An aspartate on one of the target's helices sat in the middle of this site, where the starting nanobody met it with both an arginine and a threonine. The target was a TetR/AcrR family transcriptional regulator, possibly just one domain of it. All structures and binding changes here were predicted by computation rather than observed, and numbering runs sequentially along each chain, without an antibody scheme.

Target: MDRSTDHRSQPGARPGPSRRTDAERNRTRILDTARTVLEQDPDASMQSIAKLTGIGQGTLYRNFPNREALVLAVHRRDVQDLIDAAPRLAAGSPPLVALRRWLDELGSYGRIKHGLAGALNSTTRERLATEGYDPVVDAMGTLLRACQQAGEVRADVTADDLLLLVGFLWRISPDENFETRSSHLLDLVMDALRRPAT

Starting nanobody: QVQLQESGGGLVQPGGSLRLSCAASGFTFYDYGMSWVRQAPGEGREWVSRITAYSGYTFYADSVKGRFTIARDNVKNTLYLLMDSLKSDDTAVYYCARNPIGRIGFDSFDYWGQGTQVTVSS

Predicted starting complex, target first:
Amino acid sequence: MDRSTDHRSQPGARPGPSRRTDAERNRTRILDTARTVLEQDPDASMQSIAKLTGIGQGTLYRNFPNREALVLAVHRRDVQDLIDAAPRLAAGSPPLVALRRWLDELGSYGRIKHGLAGALNSTTRERLATEGYDPVVDAMGTLLRACQQAGEVRADVTADDLLLLVGFLWRISPDENFETRSSHLLDLVMDALRRPAT
Amino acid sequence: QVQLQESGGGLVQPGGSLRLSCAASGFTFYDYGMSWVRQAPGEGREWVSRITAYSGYTFYADSVKGRFTIARDNVKNTLYLLMDSLKSDDTAVYYCARNPIGRIGFDSFDYWGQGTQVTVSS
Repeated sequence: MDRSTDHRSQPGARPGPSRRTDAERNRTRILDTARTVLEQDPDASMQSIAKLTGIGQGTLYRNFPNREALVLAVHRRDVQDLIDAAPRLAAGSPPLVALRRWLDELGSYGRIKHGLAGALNSTTRERLATEGYDPVVDAMGTLLRACQQAGEVRADVTADDLLLLVGFLWRISPDENFETRSSHLLDLVMDALRRPAT
Repeated sequence: QVQLQESGGGLVQPGGSLRLSCAASGFTFYDYGMSWVRQAPGEGREWVSRITAYSGYTFYADSVKGRFTIARDNVKNTLYLLMDSLKSDDTAVYYCARNPIGRIGFDSFDYWGQGTQVTVSS
């Protein structure tokens, strides 16, 4: 399927906002800033996030009643962006290239999700672990099936199998060789998926 | 209660332009992908365009690419479709539709507006 993609569509600011309009604009800023801060420091406080967004703590808590709610909202945004990356990459790349690039984005998503889990209560950790699973498997399956239909990937691998195969992306601790090792292991996974020359 | 209300349809000459709006209420607009879908007389519904939640990537059906522009205003909770270079084939009822969270299909919609009529005739 050949669908075009276009990376424009940023909402513009509006002059003269009311308090309700300000609260809606603040949600976008909160999520953008929180994502960046939590990626670098998963233990960042609500107070530090409020300071970095430039909004008052009262406004932050009106949008997100507690840290767990904020983390879950960031996670839901990350899951949706990863899901939406699948058709974006498929539209711009051959199937095998799209799959490989999507797996790179999955690795980044998985590391951030696992980094956040340690600072959460058990109920919130469970929600974090489960809410993204089915949608992510569906997105992976779409890309994998396109490769299989093109004859470029073996037909006997499911999206669940592939998710297990790439689980190393978020299960081993990063070190100075992590990027090189991860890229090498992903290359081996892609080689294993390809049909052998016969 | 989720509500989607389209406006801005009308009669326009071929080659003309029209801007559709869809006012959204009853949900956190920012968290949802949104689509335009049209239905010409006697035909099924045809997906036209989609804009994703958050990052705002845009997608277009081949029949409208280069002529239509989708945009969203997350402050006003409003979805837009700017239609340029209109043709008679664009005559249809245009619906604003919400994409469910966690779905990737271009034809996956959980709520619809009532539609606005666009008629392109000389």

That aspartate was Asp84, salt-bridged to binder Arg50 in CDR2. CDR2 covered the target from Arg77 to Arg88, CDR1 reached target Arg27 and Thr28, and CDR3 met target Gln80, Ile83, Pro87 and Ala139. Every substitution below was made in the binder and judged against the reference, meaning the best design up to that point.

Engineered into the starting sequence, p.Asp31Lys + p.Ile101Pro greatly loosened predicted binding. Binder Asp31 in CDR1 had formed a salt bridge with target Arg27, while Ile101 in CDR3 only grazed target Gln80. The variant could not be placed reliably on the target. Facing an arginine with a lysine was the likelier problem, although this pair alone could not show it.

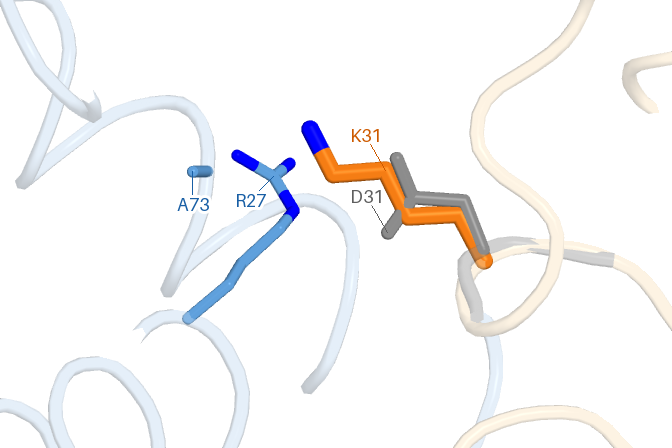
The p.Asp31Lys substitution laid onto the reference pose, with the old side chain in gray, the new one in orange, and target Arg27 and Ala73 in blue. Here and below, any dashes link polar atoms that lie close in one sampled model; a bond that most other predictions lack is treated as absent in the text.

When p.Ile104Thr was introduced, the computed verdict was essentially no change, so it was not kept. In CDR3, Ile104 had packed against target Ile83 and Ala139, and the smaller, more polar threonine retained only Ile83. The pose shifted, adding a backbone hydrogen bond between binder Ser55 and target Asp81 and bringing binder Tyr57 against target Asp84, which may have offset the loss.

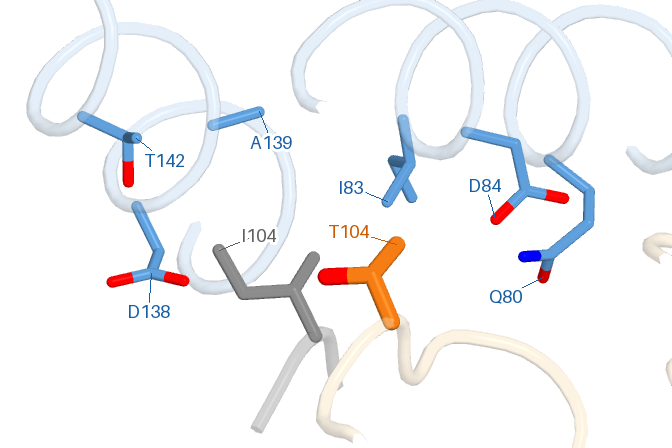
The p.Ile104Thr substitution beside target Ile83, Ala139 and Thr142.

It seemed that p.Asp31Asn + p.Ala53Gly left predicted affinity far lower. No dependable complex emerged. Asparagine kept roughly the shape of Asp31 but lacked the charge that paired with target Arg27. In CDR2, Ala53 had only brushed target Gln80, Asp81 and Asp84, but glycine could have made the loop floppier. Either substitution might have been responsible.

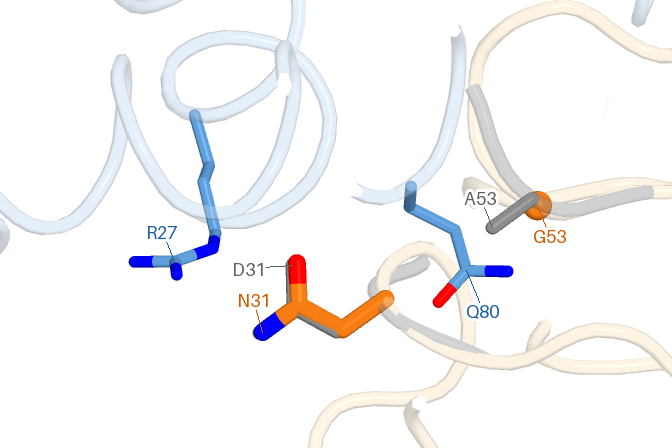
The p.Asp31Asn + p.Ala53Gly pair laid onto the reference pose, with target Arg27 and Gln80.

On its own, p.Asp31Lys probably left the nanobody binding far less tightly, going by the prediction. Its placement was uncertain, and this time the charge reversal alone was enough. The natural inference was that target Arg27 favored an acidic partner and repelled a basic one.

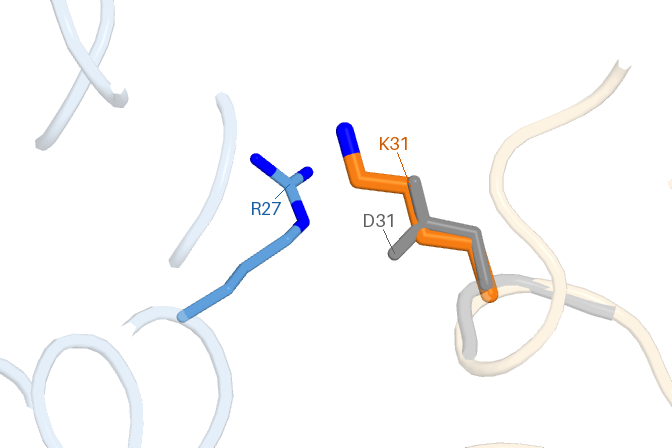
The p.Asp31Lys substitution on the reference pose, opposite target Arg27.

Built into the reference, p.Tyr30Ser + p.Ile104Leu sharply weakened modelled binding. In CDR1, Tyr30 had rested on target Thr28 and hydrogen-bonded to target Arg77, a span too long for serine. Leucine kept position 104 hydrophobic but changed the branching presented to target Ile83 and Ala139. Since threonine had been tolerated there, suspicion fell on the lost tyrosine, though there was no trustworthy pose to check.

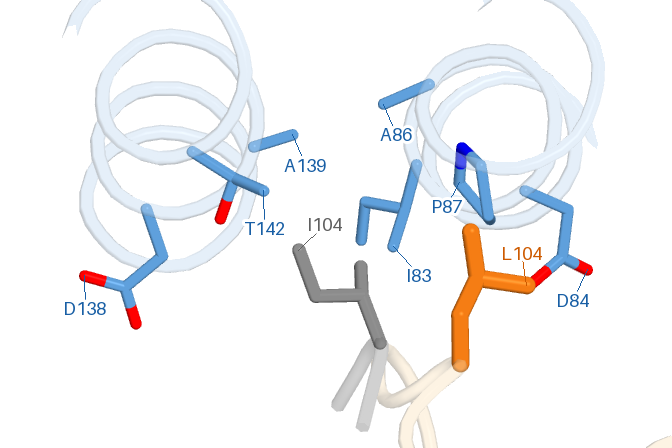
The p.Ile104Leu substitution overlaid on the reference pose, near target Ile83, Pro87 and Ala139.

With p.Tyr54Glu, the predicted verdict was severe impairment. This CDR2 tyrosine had lain across target Arg77, Gln80 and Asp81, and the variant found no convincing position. Glutamate might have looked like a partner for the arginine, but it removed a broad aromatic surface and presumably put negative charge next to target Asp81.

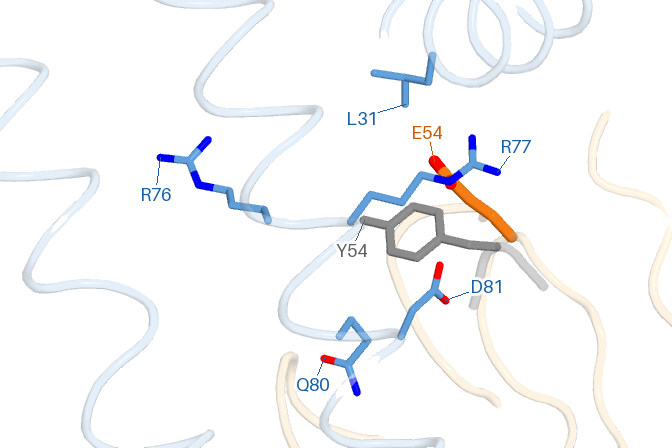
The p.Tyr54Glu substitution on the reference pose, among target Arg77, Gln80 and Asp81.

The pair p.Tyr57Pro + p.Phe59Tyr appeared to leave computed affinity much lower. Both CDR2 rings had leaned on target Arg88, and binder Phe59 also on target Pro87. The new contacts could not be established. Proline removed an aromatic ring and constrained the backbone, which looked more disruptive than an added hydroxyl at 59, but the two were never separated.

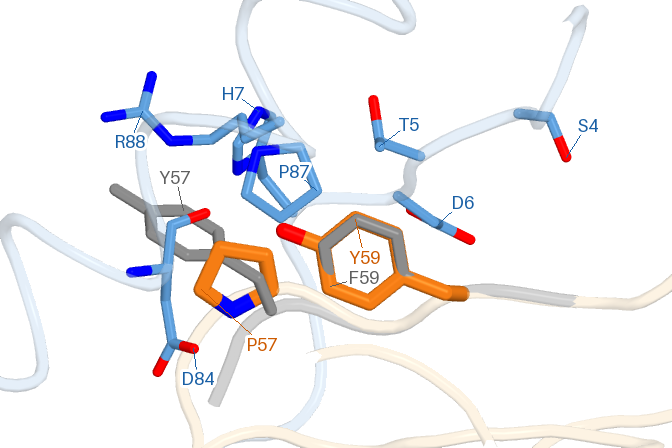
The p.Tyr57Pro + p.Phe59Tyr pair on the reference pose, with target Asp84, Pro87 and Arg88.

By prediction, p.Tyr30Pro left the nanobody holding the target far less tightly. No clear binding mode remained. Proline could neither cover target Thr28 as the tyrosine had nor offer a hydroxyl to target Arg77, and it may also have bent CDR1 right beside binder Asp31.

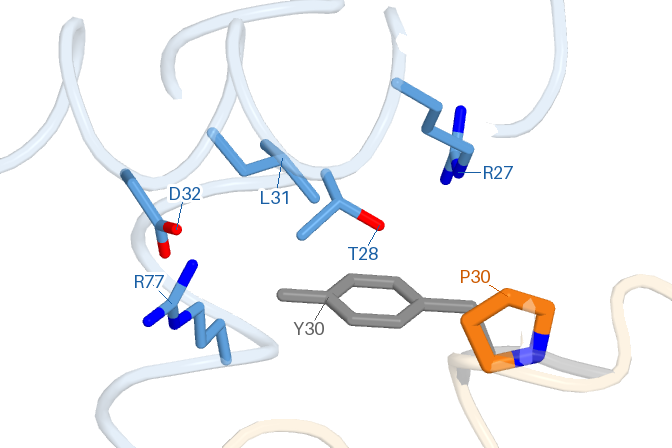
The p.Tyr30Pro substitution on the reference pose, near target Arg27, Thr28 and Arg77.

Engineered into the reference, p.Tyr30Ser + p.Phe106Tyr loosened predicted binding drastically. Serine again removed the side chain that had reached target Thr28 and Arg77, while the CDR3 ring that had sat on target Pro87 gained a polar hydroxyl. The complex was too uncertain to interpret. Every design lacking Tyr30 had fared badly, so this said little about tyrosine at 106.

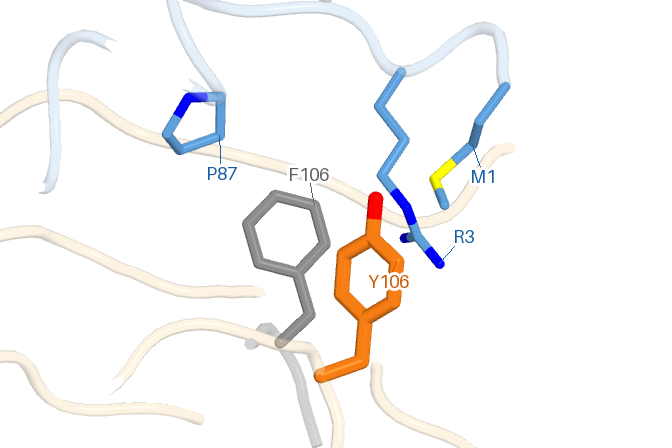
The p.Phe106Tyr substitution on the reference pose, with target Met1, Arg3 and Pro87.

When p.Thr52Arg + p.Tyr57His went in, the modelled verdict was heavy impairment. Binder Thr52 had fitted against target Asp84, and binder Tyr57 against target Arg88. Arginine may have crowded the first spot while histidine offered less surface at the second, but without a credible pose both remained guesses.

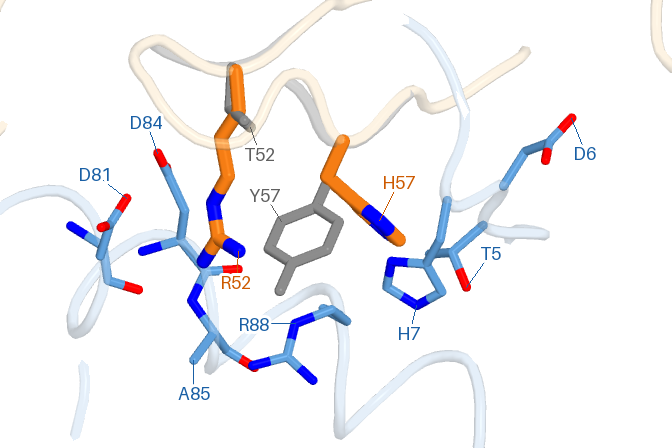
The p.Thr52Arg + p.Tyr57His pair on the reference pose, beside target Asp81, Asp84 and Arg88.

It seemed that p.Ser55Arg + p.Gly56Thr left expected affinity lower, and the starting sequence remained the reference. In CDR2, Ser55 had hydrogen-bonded to target Asp81, whereas Gly56 had no lasting contact. The variant's placement was unreliable. Arginine may have been too long to replace that bond, or threonine may have resisted a turn that glycine allowed.

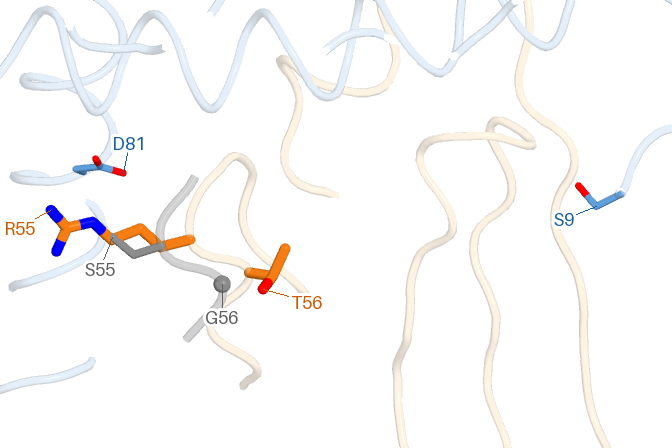
The p.Ser55Arg + p.Gly56Thr pair with target Ser9 and Asp81.

According to the prediction, p.Ile51His probably left the nanobody binding more tightly, and this design became the reference. Neither side chain at this CDR2 position touched the target consistently, so the effect looked indirect. As the pose shifted, binder Ser55 gained a backbone hydrogen bond with target Asp81, binder Tyr57 settled onto target Asp84 and Ala85, and framework Val75 left target Thr21. Better seating of CDR2 was a plausible explanation.

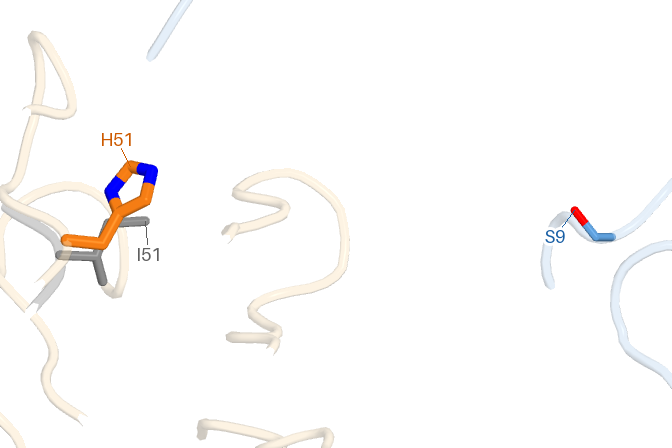
The p.Ile51His substitution with target Ser9.

Added to that reference, p.Thr28Met + p.Gly102Phe tightened predicted binding, and both were carried forward. In CDR1, Met28 lay against target Arg27 as the threonine had. In CDR3, Phe102 kept the glycine's backbone hydrogen bond to target Gln80 and added packing against target Arg76, Val79, Gln80, Ile83, Glu131 and Pro135. Covering this partly hydrophobic patch was the likelier source of the gain, although neither substitution was tested alone.

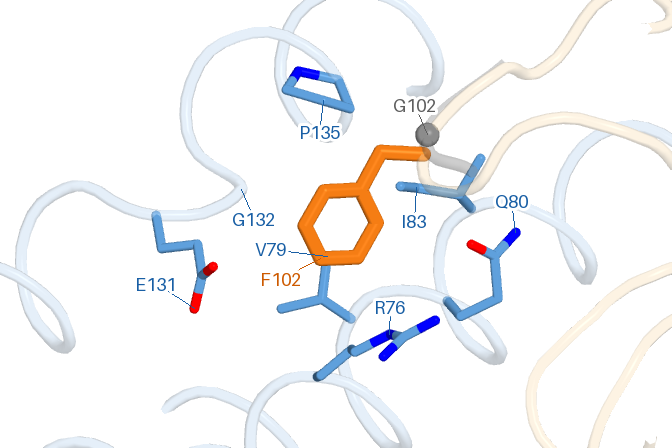
The p.Gly102Phe substitution among target Arg76, Val79, Gln80, Ile83, Glu131 and Pro135.

Once p.Ser55Leu was introduced, the computed verdict was impairment. In a shifted pose, leucine kept the backbone hydrogen bond to target Asp81 and rested against that residue, but the serine's side-chain hydrogen bond was gone. The carboxylate apparently preferred a small hydroxyl donor to a greasy neighbor.

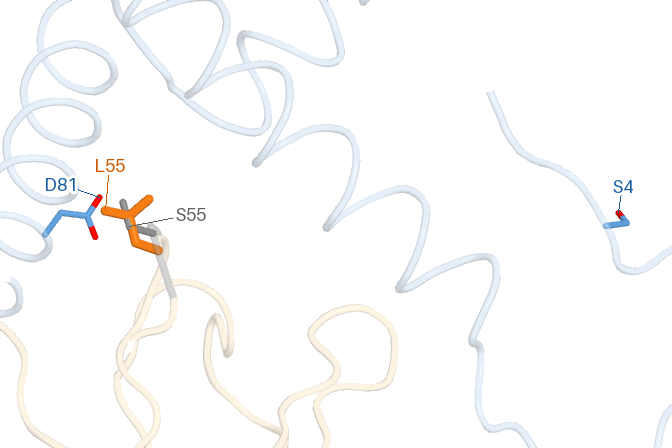
The p.Ser55Leu substitution with target Ser4 and Asp81.

The substitution p.Ala53Arg appeared to leave modelled affinity far lower. Binder Ala53 had made only glancing contact with target Asp81 and Asp84, and the arginine variant had no well-defined pose. Despite the nearby acids, there was probably no room for so long a side chain.

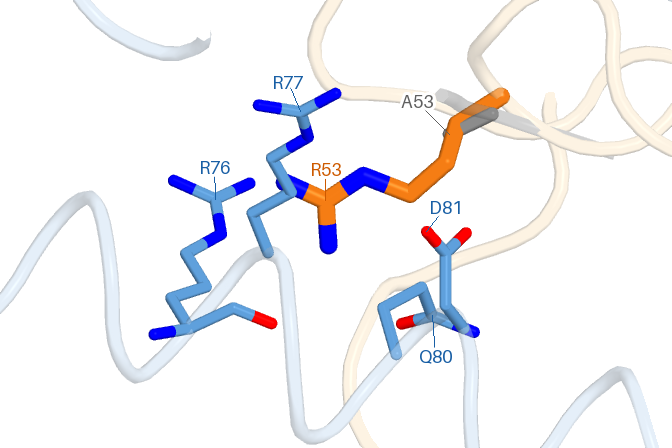
The p.Ala53Arg substitution on the reference pose, near target Arg76, Arg77, Gln80 and Asp81.

Taken alone, p.Ile101Pro was predicted to leave the nanobody binding more tightly, and it joined the reference. Isoleucine had skimmed target Arg76 and Gln80, and proline skimmed only Gln80, so contacts did not explain the gain. Proline may have stiffened CDR3 next to Phe102. Its earlier poor showing had come on a different background and alongside p.Asp31Lys, which was damaging by itself.

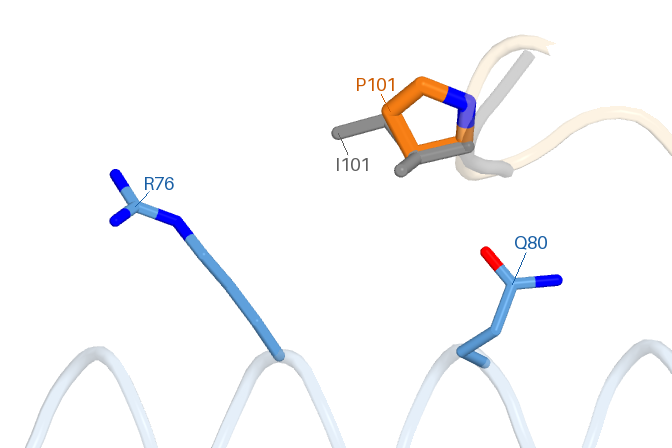
The p.Ile101Pro substitution beside target Arg76 and Gln80.

Engineered into the reference, p.Phe102Tyr roughly preserved predicted binding and was not adopted. Both rings packed against target Arg76, Val79, Gln80, Ile83 and Pro135, and the backbone bond to Gln80 survived, although binder Phe106 lost touch with target Pro87. The patch seemed to accept the hydroxyl without rewarding it.

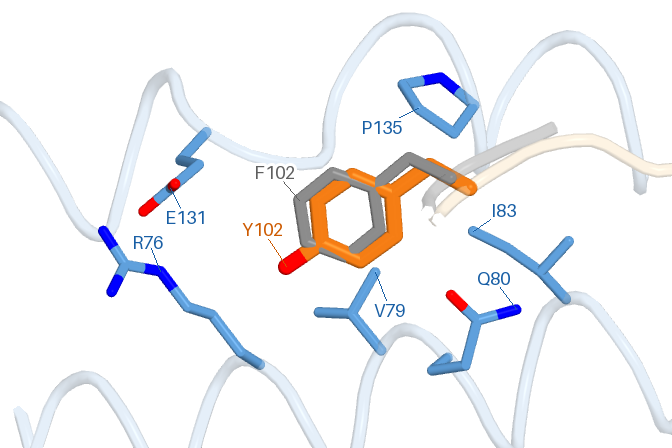
The p.Phe102Tyr substitution among target Arg76, Val79, Gln80, Ile83 and Pro135.

When p.Thr52Arg was introduced singly, the predicted verdict was severe impairment. The compact threonine had nestled against target Asp84, and no reliable arrangement was found with arginine. Binder Arg50 already paired with that aspartate, so a second arginine probably brought crowding and charge repulsion.

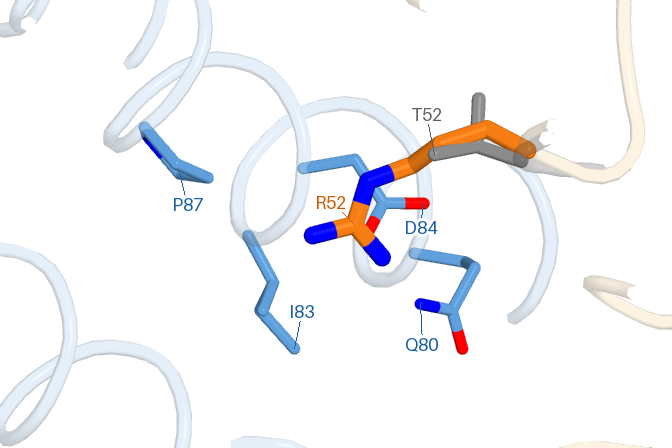
The p.Thr52Arg substitution on the reference pose, with target Gln80, Ile83, Asp84 and Pro87.

The best design overall carried p.Thr28Met + p.Ile51His + p.Ile101Pro + p.Gly102Phe. Its predicted binding was far better than that of the start, and its interface was modelled with confidence.

Final nanobody: QVQLQESGGGLVQPGGSLRLSCAASGFMFYDYGMSWVRQAPGEGREWVSRHTAYSGYTFYADSVKGRFTIARDNVKNTLYLLMDSLKSDDTAVYYCARNPPFRIGFDSFDYWGQGTQVTVSS

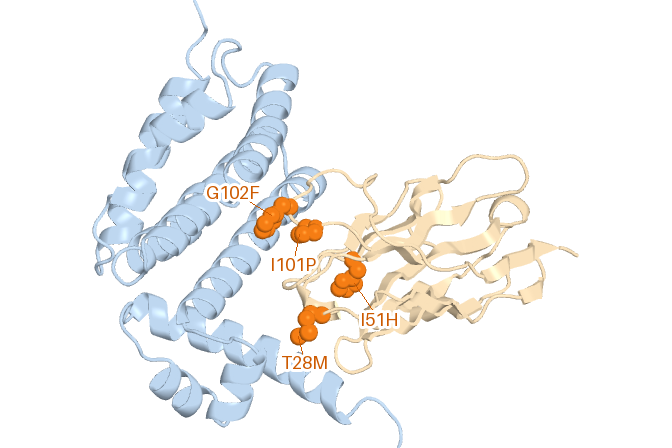
The whole final complex, with the target in pale blue, the binder in pale orange and the side chains that differ from the start as orange spheres.

Taken together, the predictions favored an interface with an acid at binder position 31 facing target Arg27, and with binder Arg50, which was never varied, facing target Asp84. Along the target's Asp81 and Asp84, they favored small CDR2 residues: threonine at 52, alanine at 53 and a hydrogen-bonding serine at 55. Aromatic rings supplied much of the packing, with binder Tyr30 on target Arg27 and Thr28, binder Tyr54 on target Arg77 and Gln80, and phenylalanine or tyrosine at 102 over target Val79, Ile83 and Pro135. Binder Tyr57, Phe59 and Phe106 covered the area around target Pro87 and Arg88, though each was changed only as part of a pair. Histidine at 51 and proline at 101 seemed to help through loop shape, while position 104 tolerated threonine. The changes to avoid, by these predictions, were reversing the charge at 31, stripping the rings from 30 or 54, making 55 hydrophobic, and putting arginine at 52 or 53 merely because the target was acidic nearby.